User: Which surface of the plasmid stabilization system protein ParE, from Gracilimonas, does this 89-residue minibinder cover?

Target: MDDHNFSVRLTEESKENYQQIKTYLISEFGVQVFNFFSEKFLGSLSLISVNPHLFPVFDKAKNIHKAVIRKEVSIFYEINEKENEVIILSIFDNRKDTPDF

Starting binder: QVHYSFGEAAYAASLLTEEQRNEVINAFRDKFDEEQLENFKKLAEQYENGEISKRSLGFGIVGLAGMALDDESYEEFKRLVVKVAARNQ

In silico complex, binder last:
Amino acid sequence: MDDHNFSVRLTEESKENYQQIKTYLISEFGVQVFNFFSEKFLGSLSLISVNPHLFPVFDKAKNIHKAVIRKEVSIFYEINEKENEVIILSIFDNRKDTPDF
Amino acid sequence: QVHYSFGEAAYAASLLTEEQRNEVINAFRDKFDEEQLENFKKLAEQYENGEISKRSLGFGIVGLAGMALDDESYEEFKRLVVKVAARNQ
């Protein structure tokens, strides 16, 4: 029984980011490649939920963390300790989208 | 080749002993960098300290592997987890 798991919420921006990655992967590589990505993404969210502090701080002032899937996709998130919530801010394909932070 | 879902592999991973977890991770040791290996150790410590459940440990092991490994190696990792967990039957 989990003692302290954070809820995970995607912003509207991160939902749009995810949809763009889905469309890109399906169109370029097919649905099975997207299915592999989707499974890894779900696993990453589960891990962040259990241990949001595991991954390094990306922006100290805003408490933004960065988790990277196979050096190709970055998940940027904020930890709201008060609400026991992780907020997924952005999801970037590092090879296609270059984040401006 | 059998494909296991994240959930199936995570459940199987929750059944592993400490020795078995180390066996599975070490089978892919050359594919993990130092930070990734340290994350496995931190996760195991959290479980041993009672900070996370056995189920969460299983999710974390498979999640960390999926974040680190290429697609082929990740599928092999999940298959090995299931195989090793089956020894406990």

Model: It covers a target helix that includes Glu39, Lys40, Leu47 and Val50, the following loop with Asn51, Leu54 and Phe55, and a strand leading to Arg70. The patch is partly hydrophobic and partly charged, and the binder meets it mainly with helices 3, 4 and 5. All structures and outcomes here are computed predictions, not measurements.

User: Take the best design at each point as the parent sequence. How does swapping binder Phe59 to His alter the interaction?

Model: The predicted interaction is essentially unaltered. Phe59, in helix 4, rests against target Ser46, while the smaller histidine only grazes it. Close packing there seems to add little. The parent sequence stays.

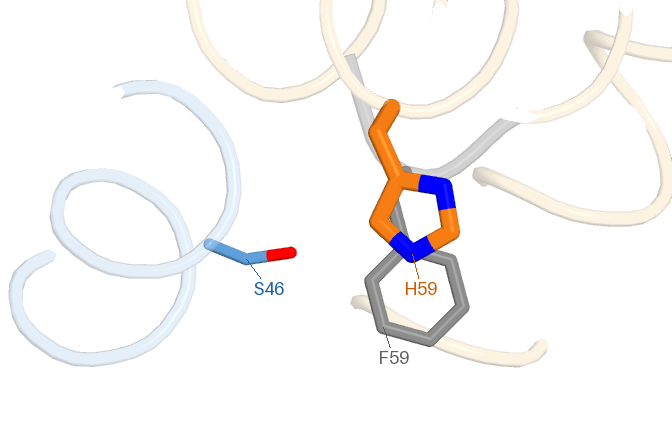
Binder Phe59 to His beside target Ser46, with the old side chain gray, the new one orange and the target blue. Each close-up shows one of several predicted models, with close polar atoms joined by dashes; a bond that most other predictions lack is treated as absent in the text.

User: Would Gln46 to Met be expected to raise or lower binding?

Model: Raise it, most likely, and by a lot. Gln46, in helix 3, hydrogen bonds to target Asn51, and methionine packs against that residue instead. Binder Leu43 also gains contact with target Leu54, while binder Ser56 leaves target Val50. A flexible, nonpolar side chain may suit this edge of the hydrophobic patch better than an amide. This design becomes the parent sequence.

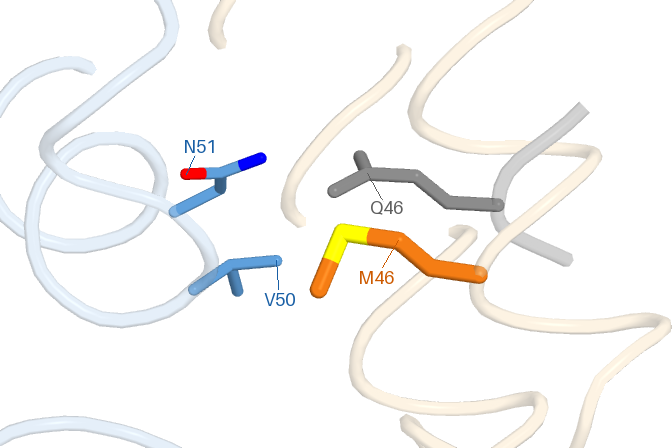
Binder Gln46 to Met, with target Val50 and Asn51.

User: Is binding preserved, improved or reduced following Met67 to Gln and Tyr74 to Lys?

Model: Greatly reduced, in the prediction, and no reliable bound arrangement emerges. In the parent sequence, Met67 of helix 4 nestles against target Ser44, Phe55 and Ala67 and shares a backbone hydrogen bond with Arg70. Tyr74, in helix 5, lies against target Lys40. Glutamine would put a polar group in a largely nonpolar spot, and lysine would bring like charges together. Either could be responsible, and neither is kept.

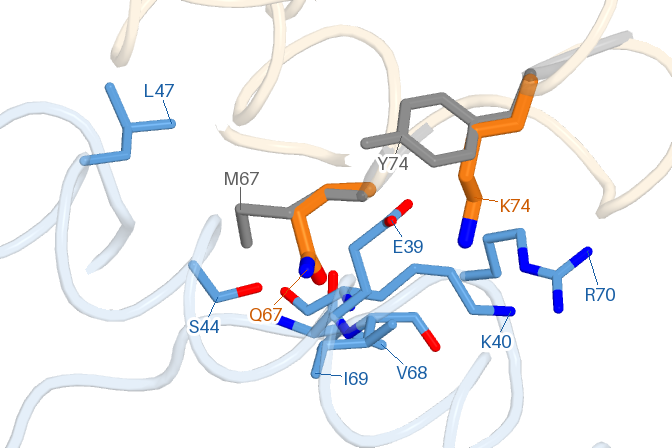
Binder Met67 to Gln and Tyr74 to Lys, overlaid on the parent pose, with target Glu39, Lys40, Ser44, Leu47 and Arg70.

User: Does Gly58 to Ala, together with Asp70 to Ala, sacrifice binding strength?

Model: No, predicted strength improves. Position 58, in helix 4, has no consistent target contact either way. Loop residue Asp70 brushes target Arg70, and alanine brushes both Arg70 and Lys40. Binder Gly66 gains a backbone hydrogen bond to target Lys40. Ala58 might steady the helix and Ala70 might let the loop settle, but this design cannot separate them. Both swaps carry forward.

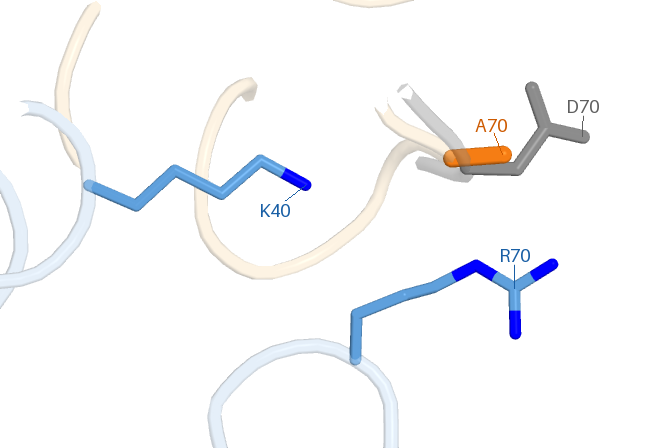
Binder Asp70 to Ala, with target Lys40 and Arg70.

User: How does changing Ala70 back to Asp alter recognition of the target?

Model: Predicted recognition worsens. Aspartate sits more closely against target Arg70 than alanine does, and their charges are complementary, so the contacts do not explain the loss. Because Ala58 is still present, the comparison indicates that Ala70 itself helps. The parent sequence keeps it.

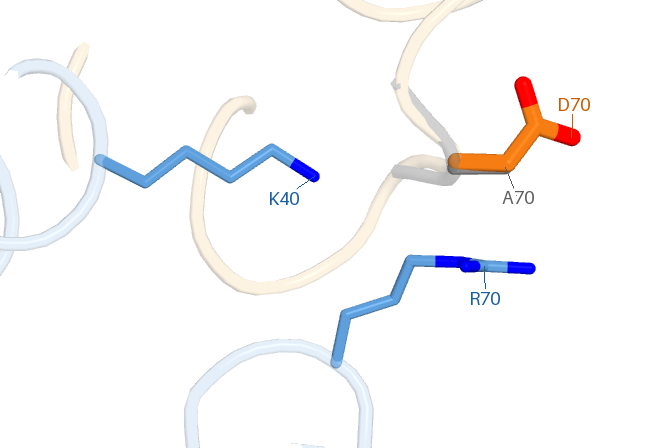
Binder Ala70 to Asp, with target Lys40 and Arg70.

User: Is the Phe6 to Tyr design predicted to bind more strongly?

Model: No, it appears comparable. Phe6, in helix 1, lies across target Glu39, Leu42, Gly43 and Ser46, with a backbone hydrogen bond to Glu39. Tyrosine keeps that bond but loses Leu42 and Ser46, and binder Ser56 loses a hydrogen bond to target Asn5. Those contacts seem dispensable. The swap is not adopted.

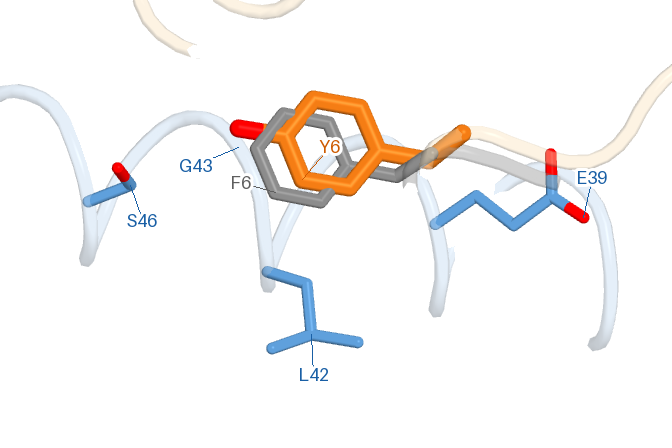
Binder Phe6 to Tyr, with target Glu39, Leu42, Gly43 and Ser46.

User: How do Lys42 to Phe and Leu43 to Glu together alter the interaction?

Model: The predicted interaction is sharply diminished, and the binder cannot be placed with confidence. Both original residues sit in helix 3 against target Leu54, and Leu43 also meets target Leu47. Burying a carboxylate between leucines is a plausible cost, though the bulky phenylalanine could contribute. Both swaps are dropped.

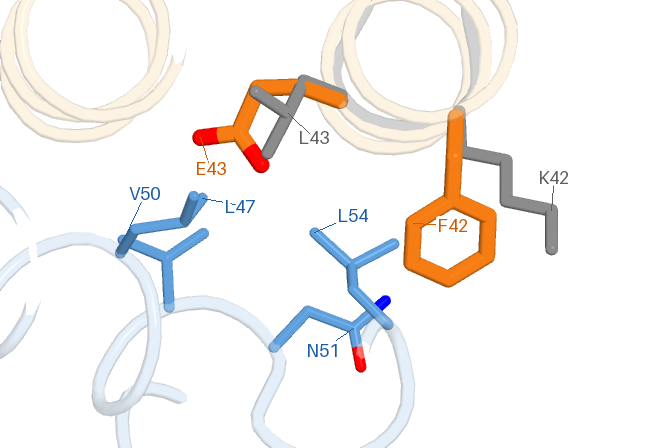
Binder Lys42 to Phe and Leu43 to Glu, overlaid on the parent pose, with target Leu47, Val50, Asn51 and Leu54.

User: Would Gly60 to Asp with Leu69 to Gly be expected to raise or lower binding?

Model: Lower it, most likely, and severely, leaving the binding position uncertain. Gly60, in helix 4, just reaches target Leu47, so aspartate would add bulk and charge beside a hydrophobic side chain. Leu69 makes a backbone hydrogen bond to target Lys40, and glycine could loosen the loop that presents it. The two effects are not separated, and the parent sequence stands.

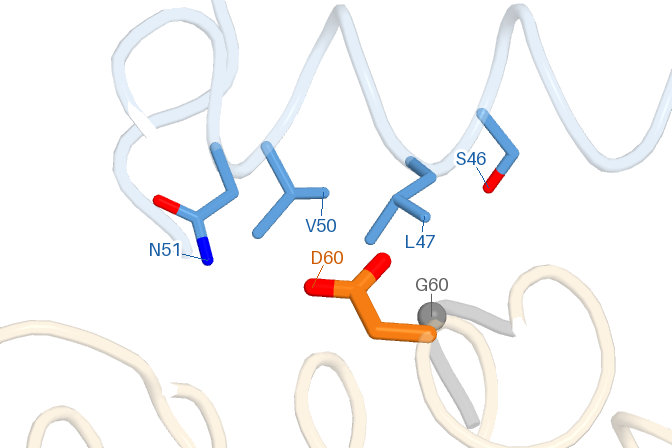
Binder Gly60 to Asp, with target Ser46, Leu47, Val50 and Asn51.

User: Is binding preserved, improved or reduced following Glu51 to Gln?

Model: Preserved, according to the prediction. Glu51 sits in a loop and only skims target Asp3 and His4, while glutamine makes no lasting contact. The charge at this fringe position seems unimportant, and Glu51 stays.

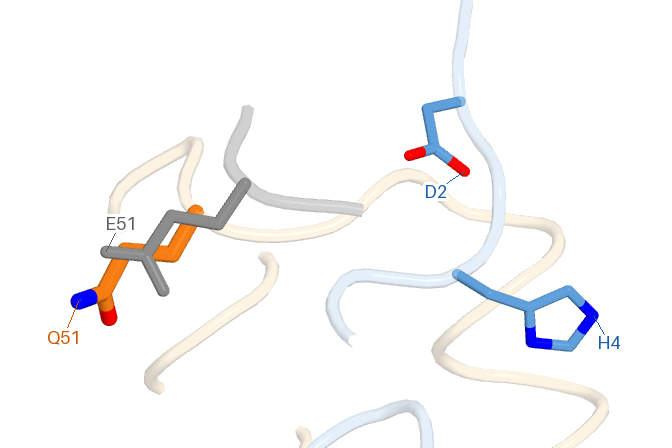
Binder Glu51 to Gln, with target Asp2 and His4.

User: Does Leu64 to Pro sacrifice binding strength?

Model: Yes, a great deal of predicted strength is lost, and no dependable complex emerges. Leu64 leans on target Leu47 from within helix 4. Proline lacks the backbone amide hydrogen that a helix needs, so it probably distorts the segment that also carries binder Met67. The swap is discarded.

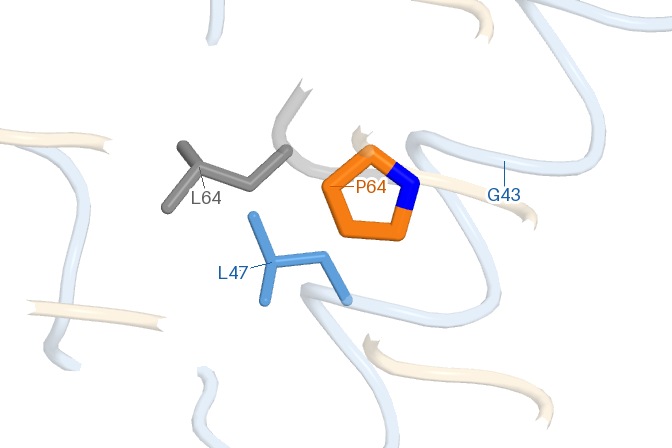
Binder Leu64 to Pro, with target Gly43 and Leu47.

User: How does Leu43 to Lys alter recognition?

Model: Predicted recognition worsens drastically, with no trustworthy placement of the binder. Leucine fits against target Leu47 and Leu54, where lysine would introduce a charge. This time position 43 changes alone, and the result agrees with the earlier design containing glutamate: the site seems to need a nonpolar side chain. Leu43 remains.

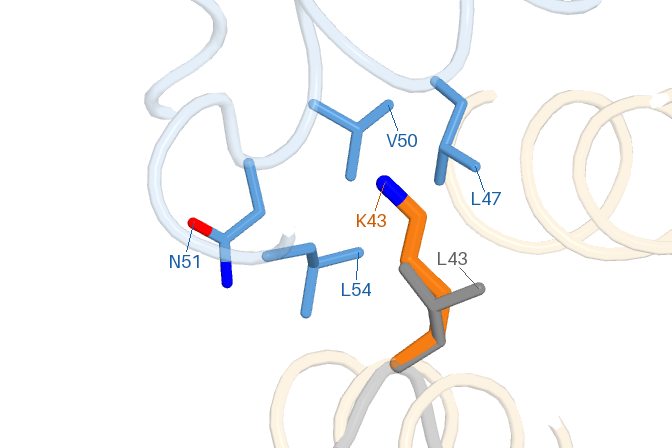
Binder Leu43 to Lys, overlaid on the parent pose, with target Leu47, Val50, Asn51 and Leu54.

User: Is the Met46 to Phe design predicted to bind more strongly?

Model: No, it is predicted to bind more weakly. The ring keeps methionine's contact with target Asn51 and adds Leu54. Elsewhere, binder Asp33 gains a salt bridge to target Lys71, and binder Ser56 and Leu64 reach target Val50 and Phe55, respectively. However, binder Phe6 loses target Ser46, and Ser56 loses its bond to target Asn5. The contacts give no clear explanation, though a rigid ring may fit less comfortably than methionine. Met46 is retained.

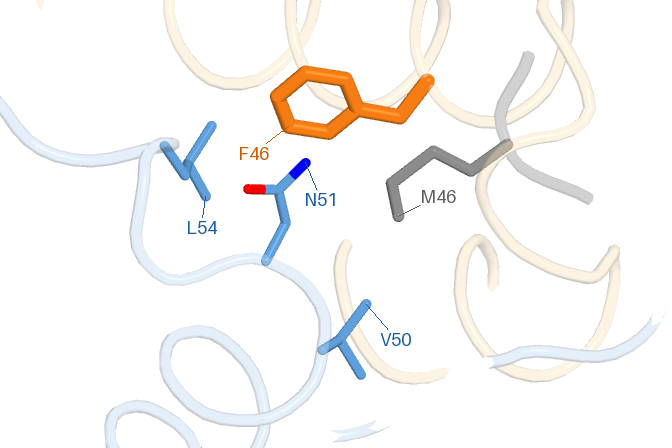
Binder Met46 to Phe, with target Val50, Asn51 and Leu54.

User: How do Phe6 to Ser and Lys42 to Val alter the interaction?

Model: They leave the modelled interaction about the same. Serine gives up target Leu42, Gly43 and Ser46 but stays against Glu39, keeping the backbone hydrogen bond and adding one from its side chain. Valine touches target Leu54, as lysine does. Binder Ile52, Ser56 and Met67 lose target Val50, Asn5 and Ala67, respectively. Both positions seem tolerant, although the swaps could offset each other. The parent sequence is unchanged.

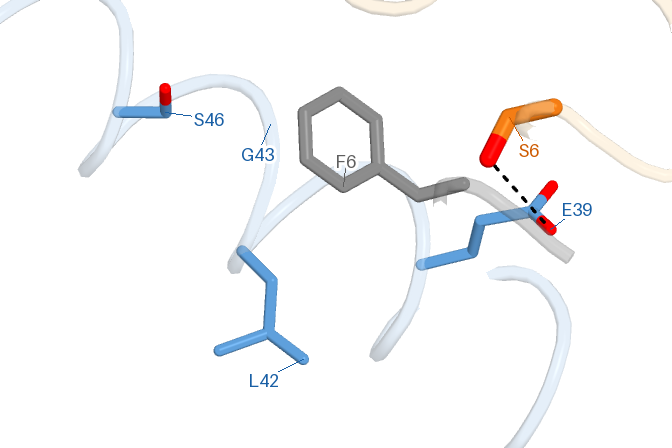
Binder Phe6 to Ser, with target Glu39, Leu42, Gly43 and Ser46.

User: Would Phe59 to Trp be expected to raise or lower binding?

Model: Lower it, by the prediction. Both rings rest against target Ser46, so the contacts do not show why. Since histidine is tolerated here, tryptophan may simply be too large. Phe59 stays.

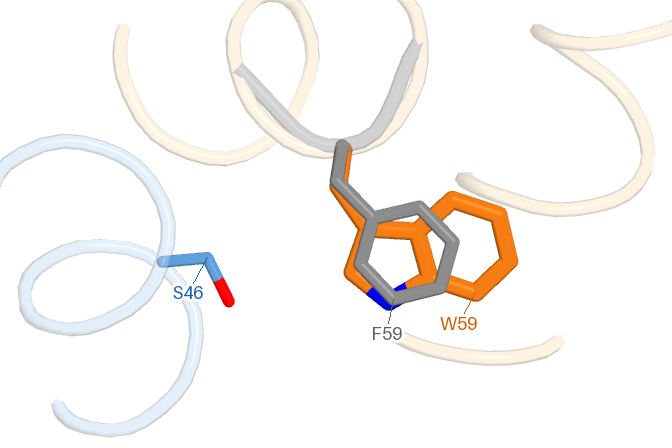
Binder Phe59 to Trp, with target Ser46.

User: Is binding preserved, improved or reduced following Leu64 to Ala?

Model: Greatly improved, as modelled. Alanine makes only glancing contact with target Leu47, where leucine presses against it, but binder Asp71 and Glu75 in helix 5 now reach target Phe36. A smaller side chain may let the binder settle differently on the target helix, and alanine, unlike proline, supports a helical backbone. This design becomes the parent sequence.

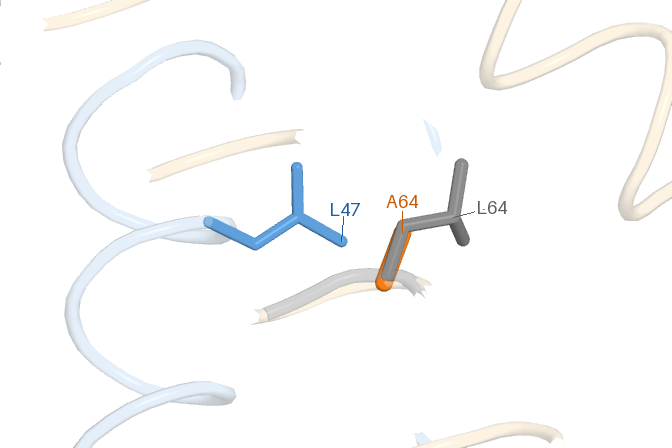
Binder Leu64 to Ala, with target Leu47.

User: Does Lys41 to Arg sacrifice binding strength?

Model: No, predicted strength is preserved. Neither side chain makes a consistent target contact from this helix 3 position, and both are positive, which probably explains the similarity. The swap is not carried forward.

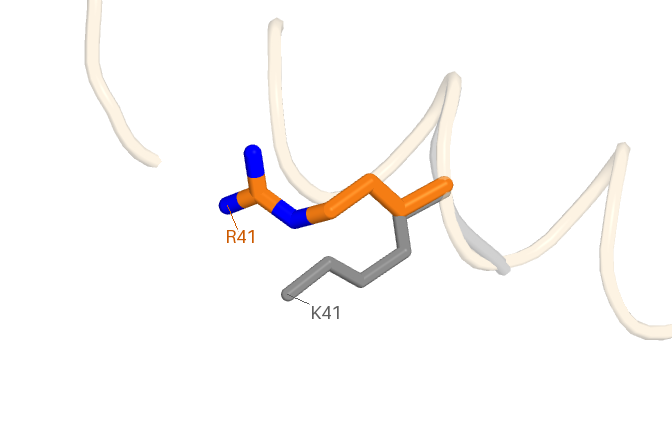
Binder Lys41 to Arg, with no target residue close enough to draw.

User: Which design is best overall?

Model: The one combining Gln46 to Met, Gly58 to Ala, Leu64 to Ala and Asp70 to Ala. It is predicted to bind far better than the starting binder, with a confidently modelled interface.

Final binder: QVHYSFGEAAYAASLLTEEQRNEVINAFRDKFDEEQLENFKKLAEMYENGEISKRSLAFGIVGAAGMALADESYEEFKRLVVKVAARNQ

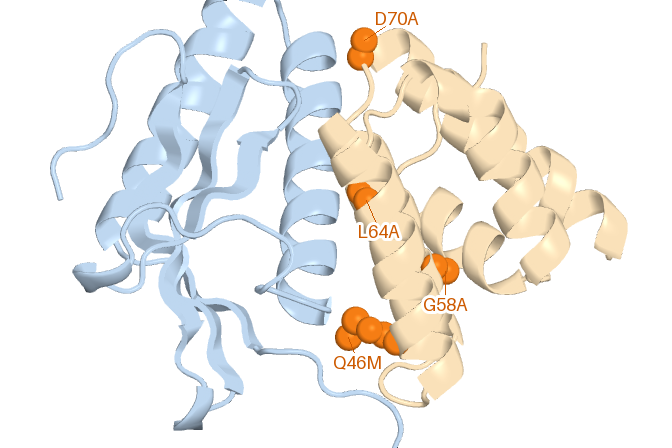
The whole final complex, with the target pale blue, the binder pale orange and the side chains that differ from the start as orange spheres.

User: What does this target want from a binder?

Model: The predictions favor nonpolar side chains of suitable size over the region around target Leu47, Asn51 and Leu54. On the binder, that means leucine at 43, flexible methionine at 46 and small, helix-friendly alanine at 64. Binder Met67 covers target Phe55 and Ala67 and also looks important, though it is only changed alongside Tyr74.

Around target Lys40, they favor a design with backbone hydrogen bonds from binder Gly66 and Leu69, a salt bridge from Asp71, packing from Tyr74 and alanine at 70. Binder positions 6, 41 and 51 appear more permissive, and 59 accepts phenylalanine or histidine.

The predictions argue against charge at binder position 43, proline at 64, aspartate at 70, phenylalanine at 46 and tryptophan at 59. The pairings of Gln67 with Lys74 and Asp60 with Gly69 also fare poorly. On this surface, fit appears to matter more than added bulk or extra contacts.